# An antibody Fv against Small protein A

The target is Small protein A (TmRNA-binding), and the binder is an antibody Fv. Every structure and binding effect described here is computed, with nothing measured at the bench.

Target sequence: MRYLFMIVVMLFITGCSSMTKENYDKLHVGMTYTEVRDIFGKANHCDSFIGMRDCMWGDETQYIKIKFVDDKVMLTSSKGLK

Starting design: VH: QVQLVQSGAEVKKPGASVKVSCKASGYTSNVFKMHWVRQAPGQGLEWMGEILYIDGATNYNEKFNTRVTMTRDTSTSTVYMELSSLRSEDTAVYYCVLALFTLDSPFPQYWGQGTTVTVSS VL: DIQLTQSPSFLSASVGDRVTITCSASTSVEYVEWYQQKPGKAPKLLIYTTSNLYSGVPSRFSGSGSGTEFTLTISSLQPEDFATYYCHQYSNNLSTFGQGTKLEIK

Predicted structure:
Amino acid sequence: MRYLFMIVVMLFITGCSSMTKENYDKLHVGMTYTEVRDIFGKANHCDSFIGMRDCMWGDETQYIKIKFVDDKVMLTSSKGLK
Amino acid sequence: QVQLVQSGAEVKKPGASVKVSCKASGYTSNVFKMHWVRQAPGQGLEWMGEILYIDGATNYNEKFNTRVTMTRDTSTSTVYMELSSLRSEDTAVYYCVLALFTLDSPFPQYWGQGTTVTVSS
Amino acid sequence: DIQLTQSPSFLSASVGDRVTITCSASTSVEYVEWYQQKPGKAPKLLIYTTSNLYSGVPSRFSGSGSGTEFTLTISSLQPEDFATYYCHQYSNNLSTFGQGTKLEIK
């Protein structure tokens, strides 16, 4: 009971904060936006420019930025992940 | 420092083909898209298609799909757009547009100087 | 295919005026870009992702909208703003430009 409650609380906290170094390390070239969304949720902001997308999760102090071409991850960067 | 230099003006007869080059320099990445946009005299902008430089994959505007071919030569950092079966309506300025993948936001965008193609008899 | 229709096609205004140009899409689009083109020059990107200013663009330019209706606004028109303005969208590997709005300064 007590360990199950702590596991549930940890899962909720972890589920509320998907922006972790562990999750960031799951990213690789060729993943689709949908696959990325399954890890991090909907991007806070995406800039689209002629078949390229630049999406950001987080803010200026803690972020994940992913650049897509034709719906596939091509470049990633991050800041402040724990 | 990024430069796009297009080939010179062309005068063609109806039924001929034209091949316009766009040489890119001043950057170190091969991850970019090159787009081609044309503009007939006194008219608006018209997107013709795109090529992903790294693998040569293309997407064309259906209006031109049977007449346009885009290719690249990685040894010279040059992209080509060829338009066949020319008509007088193809008289236009043809622009190459580079969208460069960088860590910066927004994506840097560069336009070539334009190439005038005149189709007349 | 997605069509973008700009309104008005031609606009005459005075220095200092607030100018608004509308872009209407035939189906819902997620974002638009706005370009400025002066005679004899290549277009320049002004606004990306509907509302973000591109590098070096003066703050008197702004963009807004969603769905099928988008606007470009110049809050106080300057002499160097006379140009033709285009909205643009890219979706499903297809790019579409609006027909353009020619802005003349009185």
């Amino acid at each position: 009971m007590r360990y199950l409650f702590m596991i549930v609380v940890m899962l909720f906290i972890t589920g509320c904060s998907s922006m972790t170094k562990e999750n960031y390390d799951k990213l690789h070239v060729g993943m689709t936006y949908t696959e990325v969304r399954d890890i991090f949720g909907k991007a806070n902001h995406c800039d689209s420019f002629i078949g390229m997308r630049d999406c950001m999760w987080g803010d200026e102090t803690q972020y994940i930025k992913i650049k897509f071409v034709d719906d596939k991850v091509m470049l990633t960067s991050s800041k402040g992940l724990k | 420092q990024v430069q796009l230099v297009q080939s010179g003006a062309e005068v063609k007869k109806p039924g001929a083909s034209v091949k316009v080059s766009c040489k890119a320099s001043g950057y170190t990445s091969n991850v970019f898209k090159m787009h081609w946009v044309r503009q007939a005299p006194g008219q608006g902008l018209e997107w013709m298609g795109e090529i992903l430089y790294i693998d040569g994959a293309t997407n064309y505007n259906e209006k031109f799909n049977t007449r346009v071919t885009m290719t690249r030569d990685t040894s010279t950092s040059t992209v080509y757009m060829e338009l066949s079966s020319l008509r007088s309506e193809d008289t236009a300025v043809y622009y190459c547009v580079l969208a460069l993948f960088t860590l910066d936001s927004p994506f840097p965008q560069y336009w070539g100087q334009g190439t005038t193609v005149t189709v007349s008899s | 295919d997605i069509q973008l229709t700009q309104s008005p096609s031609f606009l005459s205004a005075s220095v200092g005026d607030r100018v608004t140009i509308t872009c209407s899409a035939s189906t819902s689009v997620e974002y638009v870009e706005w370009y400025q083109q002066k005679p004899g020059k290549a277009p320049k990107l002004l606004i990306y992702t509907t509302s973000n200013l591109y590098s070096g663009v003066p703050s008197r330019f702004s963009g807004s909208g969603s769905g099928t209706e988008f606007t470009l606004t110049i809050s106080s028109l300057q002499p160097e703003d006379f140009a033709t303005y285009y909205c643009h969208q890219y979706s499903n590997n297809l790019s579409t430009f609006g027909q353009g709005t020619k802005l003349e300064i009185k």

Numbering is sequential along each chain, without a standard antibody scheme.

The Fv sits across the target's strands and its I50–G51 loop. In CDR-H3, heavy-chain A99, F107 and Q109 gather around target F49, while heavy-chain F101 lies against target M52, F68, V69 and L75. The backbone of this CDR hydrogen-bonds to target K67. Heavy-chain H35 and light-chain Y90 meet target I50, and heavy-chain K33 forms a salt bridge with target D70, which also has the like-charged heavy-chain E50 nearby. Light-chain Y31, Y48, T49 and N52 line the target stretch from C46 to S48.

Each round is compared with the parent sequence, the best design up to that point.

## CDR-H3 over the target's strands

Round 1 makes heavy-chain F101->L, and the modelled interface improves. Leucine keeps the ring's contacts with target M52, V69 and L75, gives up F68, and adds K67 and M74. Heavy-chain K33 also comes to rest against target M52, although heavy-chain T102 loses its backbone hydrogen bond to target K67. A branched aliphatic side chain probably fits this largely nonpolar patch better than a flat ring. The edit enters the parent sequence.

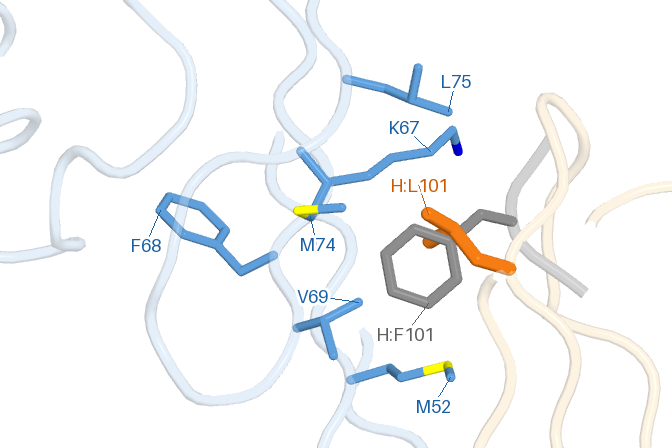
Heavy-chain F101->L, with the old side chain in gray, the new one in orange, and target M52, K67, F68, V69, M74 and L75 in blue. The close-ups each come from a single predicted structure, whose polar contacts are dashed; a bond that most other predictions lack is treated as absent in the text.

With heavy-chain F107->W in round 2, predicted binding is weaker. Tryptophan still covers target F49, M52, R53 and D54 but no longer reaches K67, and heavy-chain S105 loses a hydrogen bond to target D54. The larger ring finds no new partner and may crowd its own loop, so phenylalanine stays.

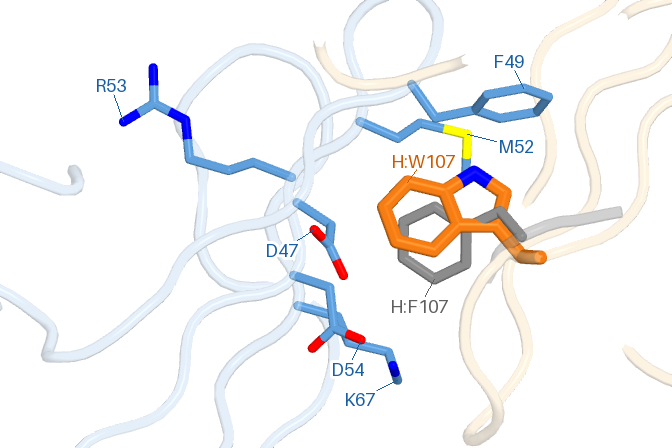
Heavy-chain F107->W beside target F49, M52, R53, D54 and K67.

Round 3, heavy-chain K33->F/L101->N, ranks far worse and is discarded. The complex cannot be placed reliably, leaving only the old contacts to reason from. Phenylalanine cannot replace the salt bridge to target D70, and asparagine brings a polar amide to the patch around target M52 and L75. Either could be responsible.

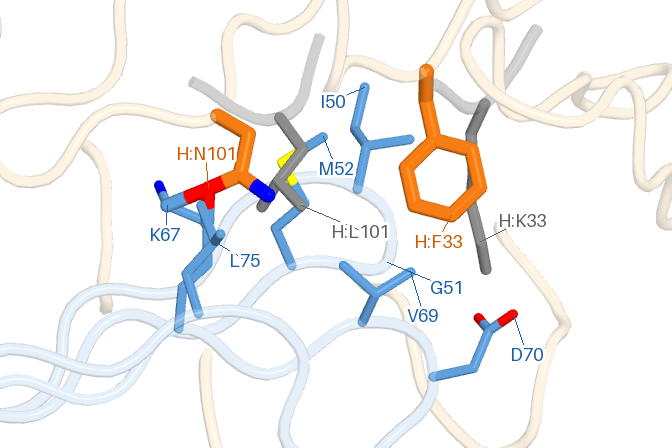
Heavy-chain K33->F/L101->N with target M52, K67, V69, D70 and L75.

Heavy-chain L103->K, in round 4, leaves predicted binding about the same. The leucine's backbone hydrogen-bonds to target K67, whereas the lysine, in a shifted pose, pairs with target D47 and touches F49. Heavy-chain D55 gains a salt bridge to target K72, but the Fv gives up some packing against target I50, M52 and L75. The gains and losses seem to cancel, and the parent sequence stands.

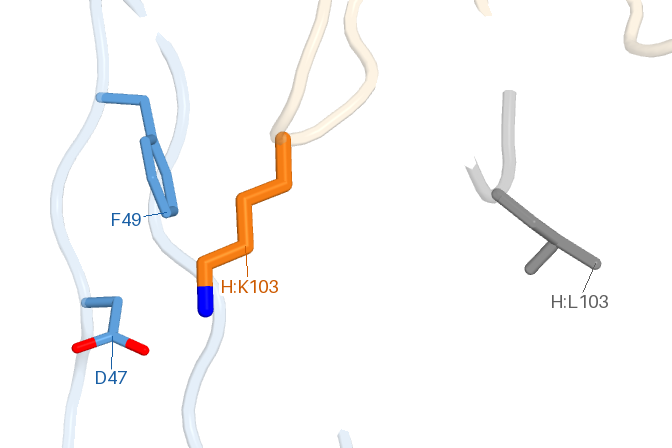
Heavy-chain L103->K near target D47 and F49, with the old binder laid onto the new pose.

## CDR-H3 and the light-chain flank

Round 5 pairs heavy-chain L100->F with light-chain Y48->F, and the modelled interface deteriorates sharply. In the parent sequence the leucine only grazes target M52, while the framework tyrosine rests against target D47 and F49. The variant has no dependable pose and is dropped. Added bulk in CDR-H3 and the missing hydroxyl are both plausible causes.

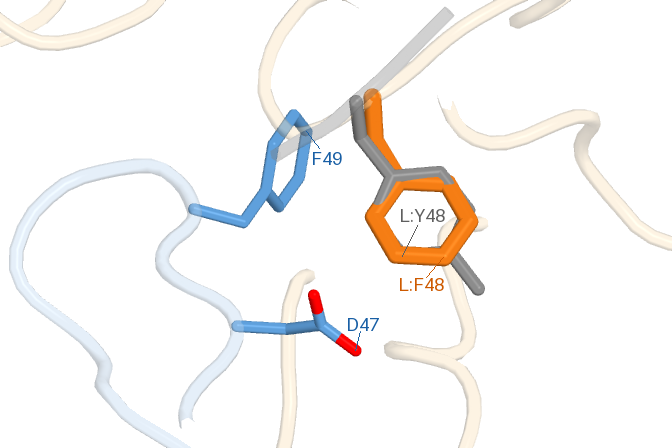
Light-chain Y48->F beside target D47 and F49.

In round 6, heavy-chain K33->Y/F107->Y ranks far worse and is set aside. No trustworthy arrangement emerges. The pair removes the charge facing target D70 and adds a hydroxyl to the ring lying over target F49 and M52, and their separate costs cannot be told apart.

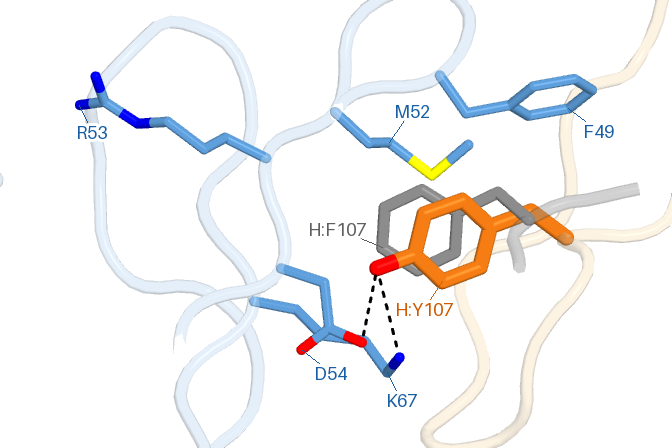
Heavy-chain F107->Y with target F49, M52, R53, D54 and K67.

Predicted binding after heavy-chain D104->K, round 7, is much weaker. The aspartate only brushes target D54 and K67, yet reversing its charge leaves the pose uncertain. Lysine may be repelled by target K67 or may change the shape of CDR-H3; such light contacts do not explain a loss this large. Aspartate is retained.

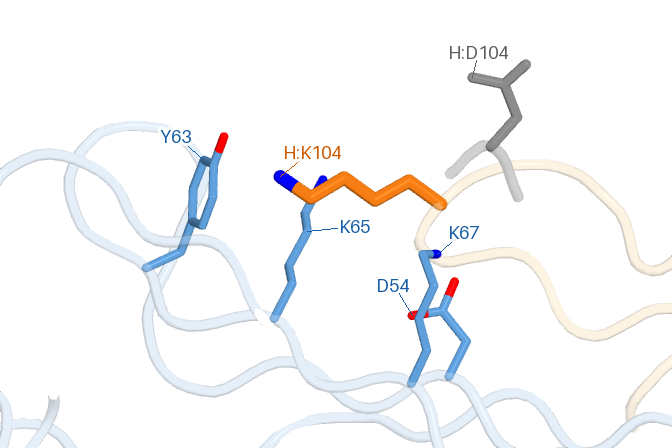
Heavy-chain D104->K near target D54, Y63, K65 and K67, with the variant laid onto the earlier design's pose.

Round 8 brings heavy-chain T102->Q/F107->D, which ranks worse. The glutamine's backbone hydrogen-bonds to target K67, which the threonine only skims, while heavy-chain L103 loses its equivalent bond. The aspartate still touches target F49 and M52 and forms a salt bridge with K67, but it loses R53 and sits close to the like-charged D54. Repulsion and a smaller nonpolar surface may outweigh the new ion pair. Neither edit is kept.

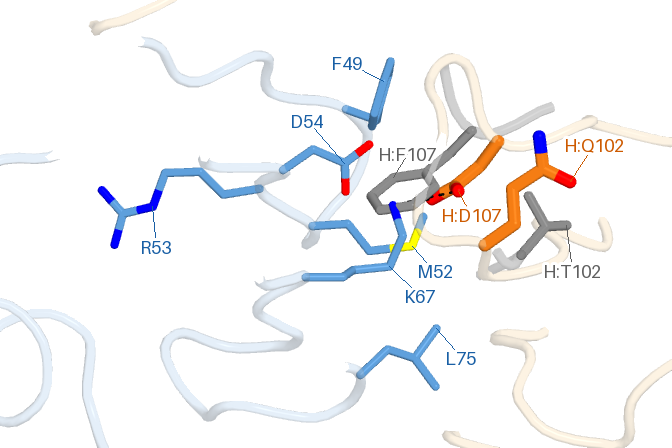
Heavy-chain T102->Q/F107->D among target F49, M52, R53, D54 and K67.

For heavy-chain T102->W in round 9, the modelled interface deteriorates badly. Threonine makes only a glancing contact with target K67, and with tryptophan the Fv finds no convincing placement. The indole is probably too large where the loop runs close to the target strand, so threonine remains.

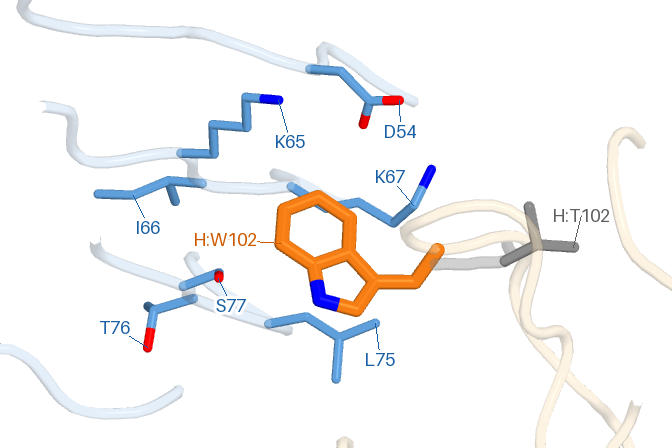
Heavy-chain T102->W near target K65, I66, K67, L75 and T76.

Round 10 is light-chain Y31->K, and predicted binding is weaker. The tyrosine lies against target S48 and hydrogen-bonds to the backbone of C46. The lysine variant cannot be positioned with confidence, but a flexible charged chain is presumably a poor substitute for a ring that offers both packing and a fixed hydroxyl. The edit is rejected.

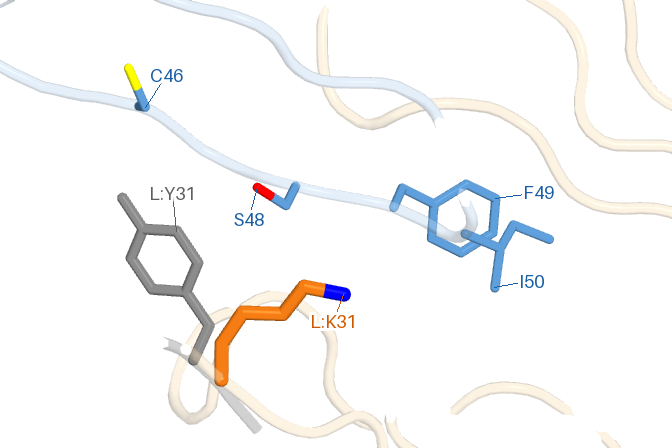
Light-chain Y31->K beside target C46, S48, F49 and I50.

Heavy-chain F107->V/Q109->F ranks about level with the parent sequence in round 11. Valine holds target F49, M52 and K67 but lets go of R53 and D54. The new phenylalanine keeps the glutamine's contact with target F49 and adds I50, and light-chain E33 now engages both of those residues. The added ring may compensate for the removed one, though neither edit is tested alone. The pair is not carried forward.

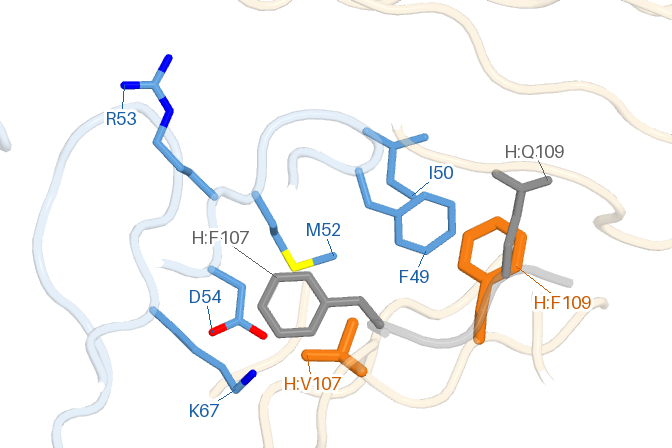
Heavy-chain F107->V/Q109->F with target F49, I50, M52, R53, D54 and K67.

## The target's I50 loop and the strands beside it

Round 12 tries heavy-chain K33->Y/L52->D, and predicted binding is far weaker, with no reliable pose. The lysine's salt bridge to target D70 is no longer possible, and an acid replaces the leucine against target V69, next to that same aspartate. Every replacement of heavy-chain K33 so far has ranked far worse, but always alongside another edit. The parent sequence is unchanged.

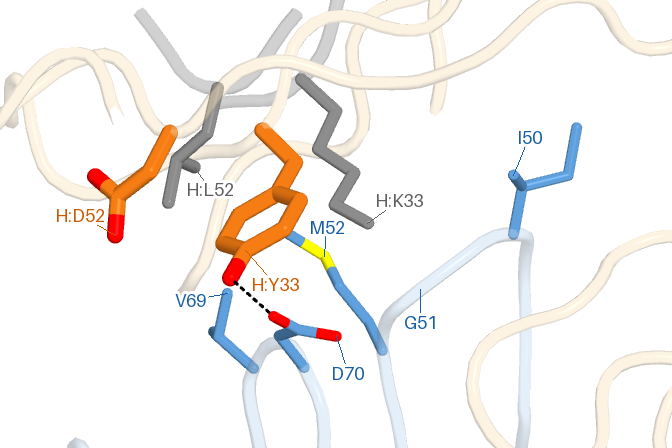
Heavy-chain K33->Y/L52->D near target M52, V69 and D70.

In round 13, heavy-chain V31->I with light-chain T49->N ranks better. Isoleucine extends the valine's contact with target M74 to L75. Asparagine preserves the threonine's hydrogen bonds to target D47 and the S48 backbone, and adds packing against S48. Elsewhere, light-chain Y31 bonds to the target I50 backbone, and heavy-chain F107 trades target K67 for D47. Both edits lengthen a side chain modestly without changing its character, and either may supply the gain. Both join the parent sequence.

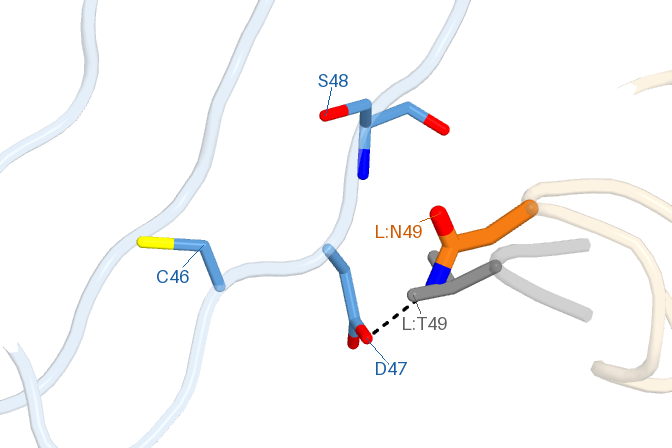
Light-chain T49->N against target C46, D47 and S48.

With heavy-chain H35->N/T58->I in round 14, the modelled interface improves. Asparagine has only a faint contact with target I50, where histidine sits against it, and heavy-chain position 58 makes no lasting target contact before or after. Heavy-chain K33 gains a hydrogen bond to the target I50 backbone, and light-chain Y90 takes over from light-chain N93 in bonding to target D70. The smaller residue may let the target loop settle differently, but an indirect effect of the isoleucine is also possible. Both edits are adopted.

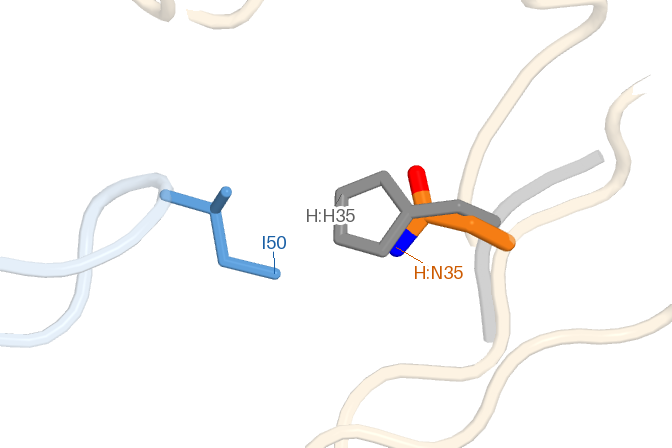
Heavy-chain H35->N beside target I50.

Round 15, heavy-chain N35->H/L101->F, ranks far worse. Restoring these starting residues recovers contact with target I50 and V69, respectively. However, heavy-chain K33 loses its bond to the target I50 backbone, heavy-chain I31 leaves target M74, and heavy-chain A99 leaves target M52. The rings seem to gain their own contacts at their neighbours' expense, and the parent sequence keeps the smaller residues.

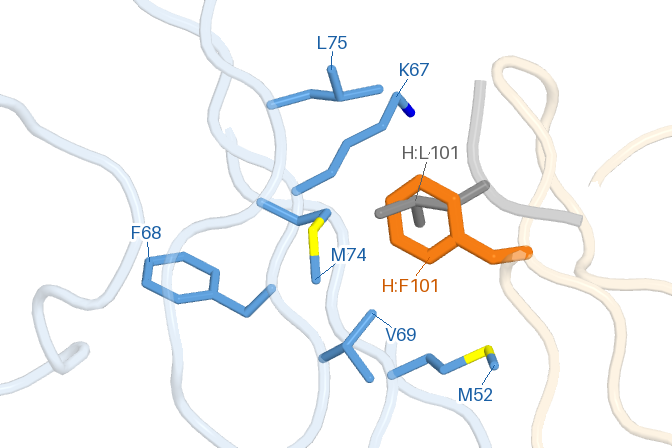
Heavy-chain L101->F among target M52, K67, F68, V69, M74 and L75.

Heavy-chain N35->Y/A99->F gives weaker predicted binding in round 16. Tyrosine presses against target I50, and phenylalanine keeps the alanine's contact with I50 while exchanging M52 for F49. Heavy-chain K33, F107 and Q109 lose target M52, R53 and F49, respectively. This again suggests crowding near the target loop, though either ring could cause it. The pair is dropped.

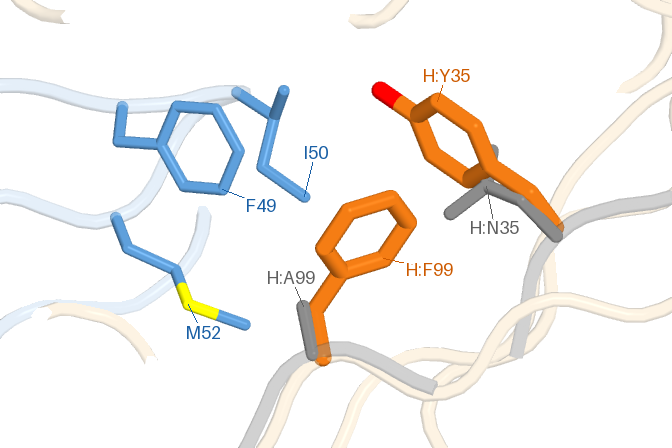
Heavy-chain N35->Y/A99->F around target F49, I50 and M52.

## Around target F49

Round 17 combines heavy-chain Q109->E with light-chain L94->V, and predicted binding is essentially unchanged. Glutamate lies against target F49 as the similarly shaped glutamine does, and neither residue at light-chain position 94 is in regular contact with the target. The parent sequence stays as it is.

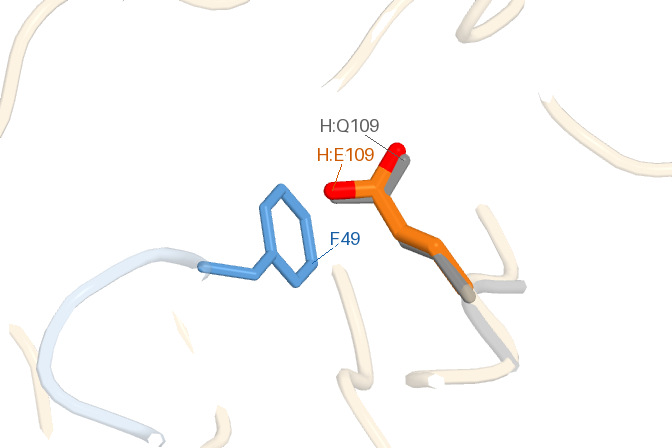
Heavy-chain Q109->E beside target F49.

In round 18, light-chain E33->M/Y48->F, the modelled interface deteriorates. Methionine keeps the glutamate's contact with target F49, but phenylalanine only grazes target D47, S48 and F49, where tyrosine sits firmly against F49. Heavy-chain S105 regains its hydrogen bond to target D54. The tyrosine hydroxyl may help seat the ring, which would also fit round 5, but that edit is never isolated. Neither change is kept.

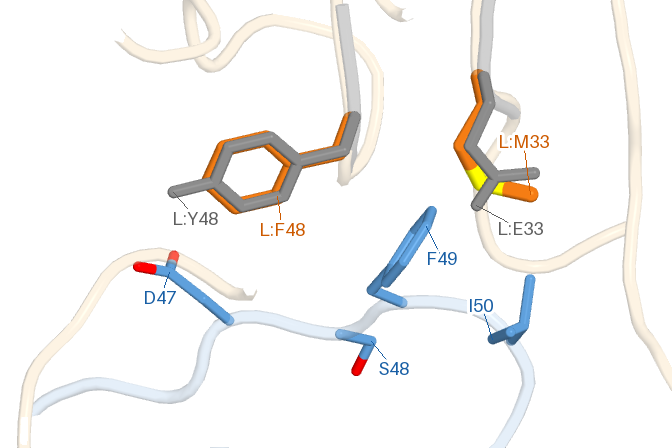
Light-chain E33->M/Y48->F with target D47, S48, F49 and I50.

## The assembled interface

The best design is the one from round 14, carrying heavy-chain V31->I/H35->N/T58->I/F101->L and light-chain T49->N. It ranks far better than the start, and its interface is predicted with confidence.

Final design: VH: QVQLVQSGAEVKKPGASVKVSCKASGYTSNIFKMNWVRQAPGQGLEWMGEILYIDGAINYNEKFNTRVTMTRDTSTSTVYMELSSLRSEDTAVYYCVLALLTLDSPFPQYWGQGTTVTVSS VL: DIQLTQSPSFLSASVGDRVTITCSASTSVEYVEWYQQKPGKAPKLLIYNTSNLYSGVPSRFSGSGSGTEFTLTISSLQPEDFATYYCHQYSNNLSTFGQGTKLEIK

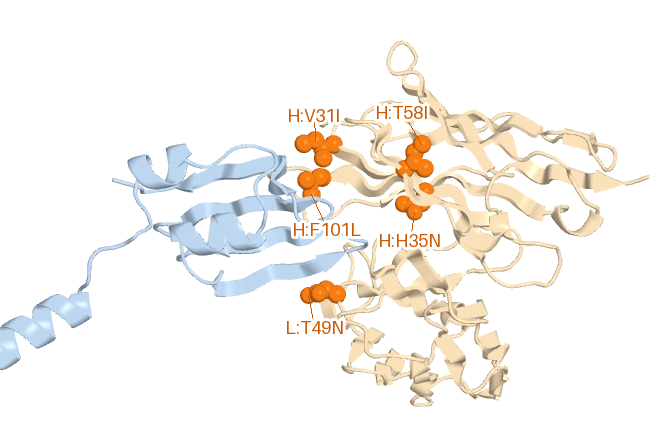
The final complex, with the target in pale blue, the binder in pale orange, and side chains that differ from the start as orange spheres.

## What this target wants from a binder

The predictions favor nonpolar cover for target F49, M52, M74 and L75. Over the methionines and leucine they prefer medium aliphatic side chains: leucine at heavy-chain 101, the only improvement isolated by a single edit, and possibly isoleucine at heavy-chain 31. Over target F49 they favor phenylalanine at heavy-chain 107, although valine there ranks about the same when heavy-chain 109 supplies a ring.

Beside target I50, the better-ranked designs have small residues, asparagine at heavy-chain 35 and alanine at 99. They keep lysine at heavy-chain 33 for target D70 and the I50 backbone, and leucine at heavy-chain 52 for target V69. On the light-chain side, the predictions favor tyrosine at 31, probably also at 48, and neutral hydrogen-bonding residues such as the asparagines at 49 and 52 facing target D47. Much of this evidence comes from paired edits.

The clearest things to avoid are tryptophan at heavy-chain 102 or 107 and lysine at heavy-chain 104 or light-chain 31. Extra rings beside target I50 and an acid next to target D54 also appear unfavorable. Even CDR-H3 residues with little target contact deserve care, perhaps because they shape the backbone that hydrogen-bonds to target K67.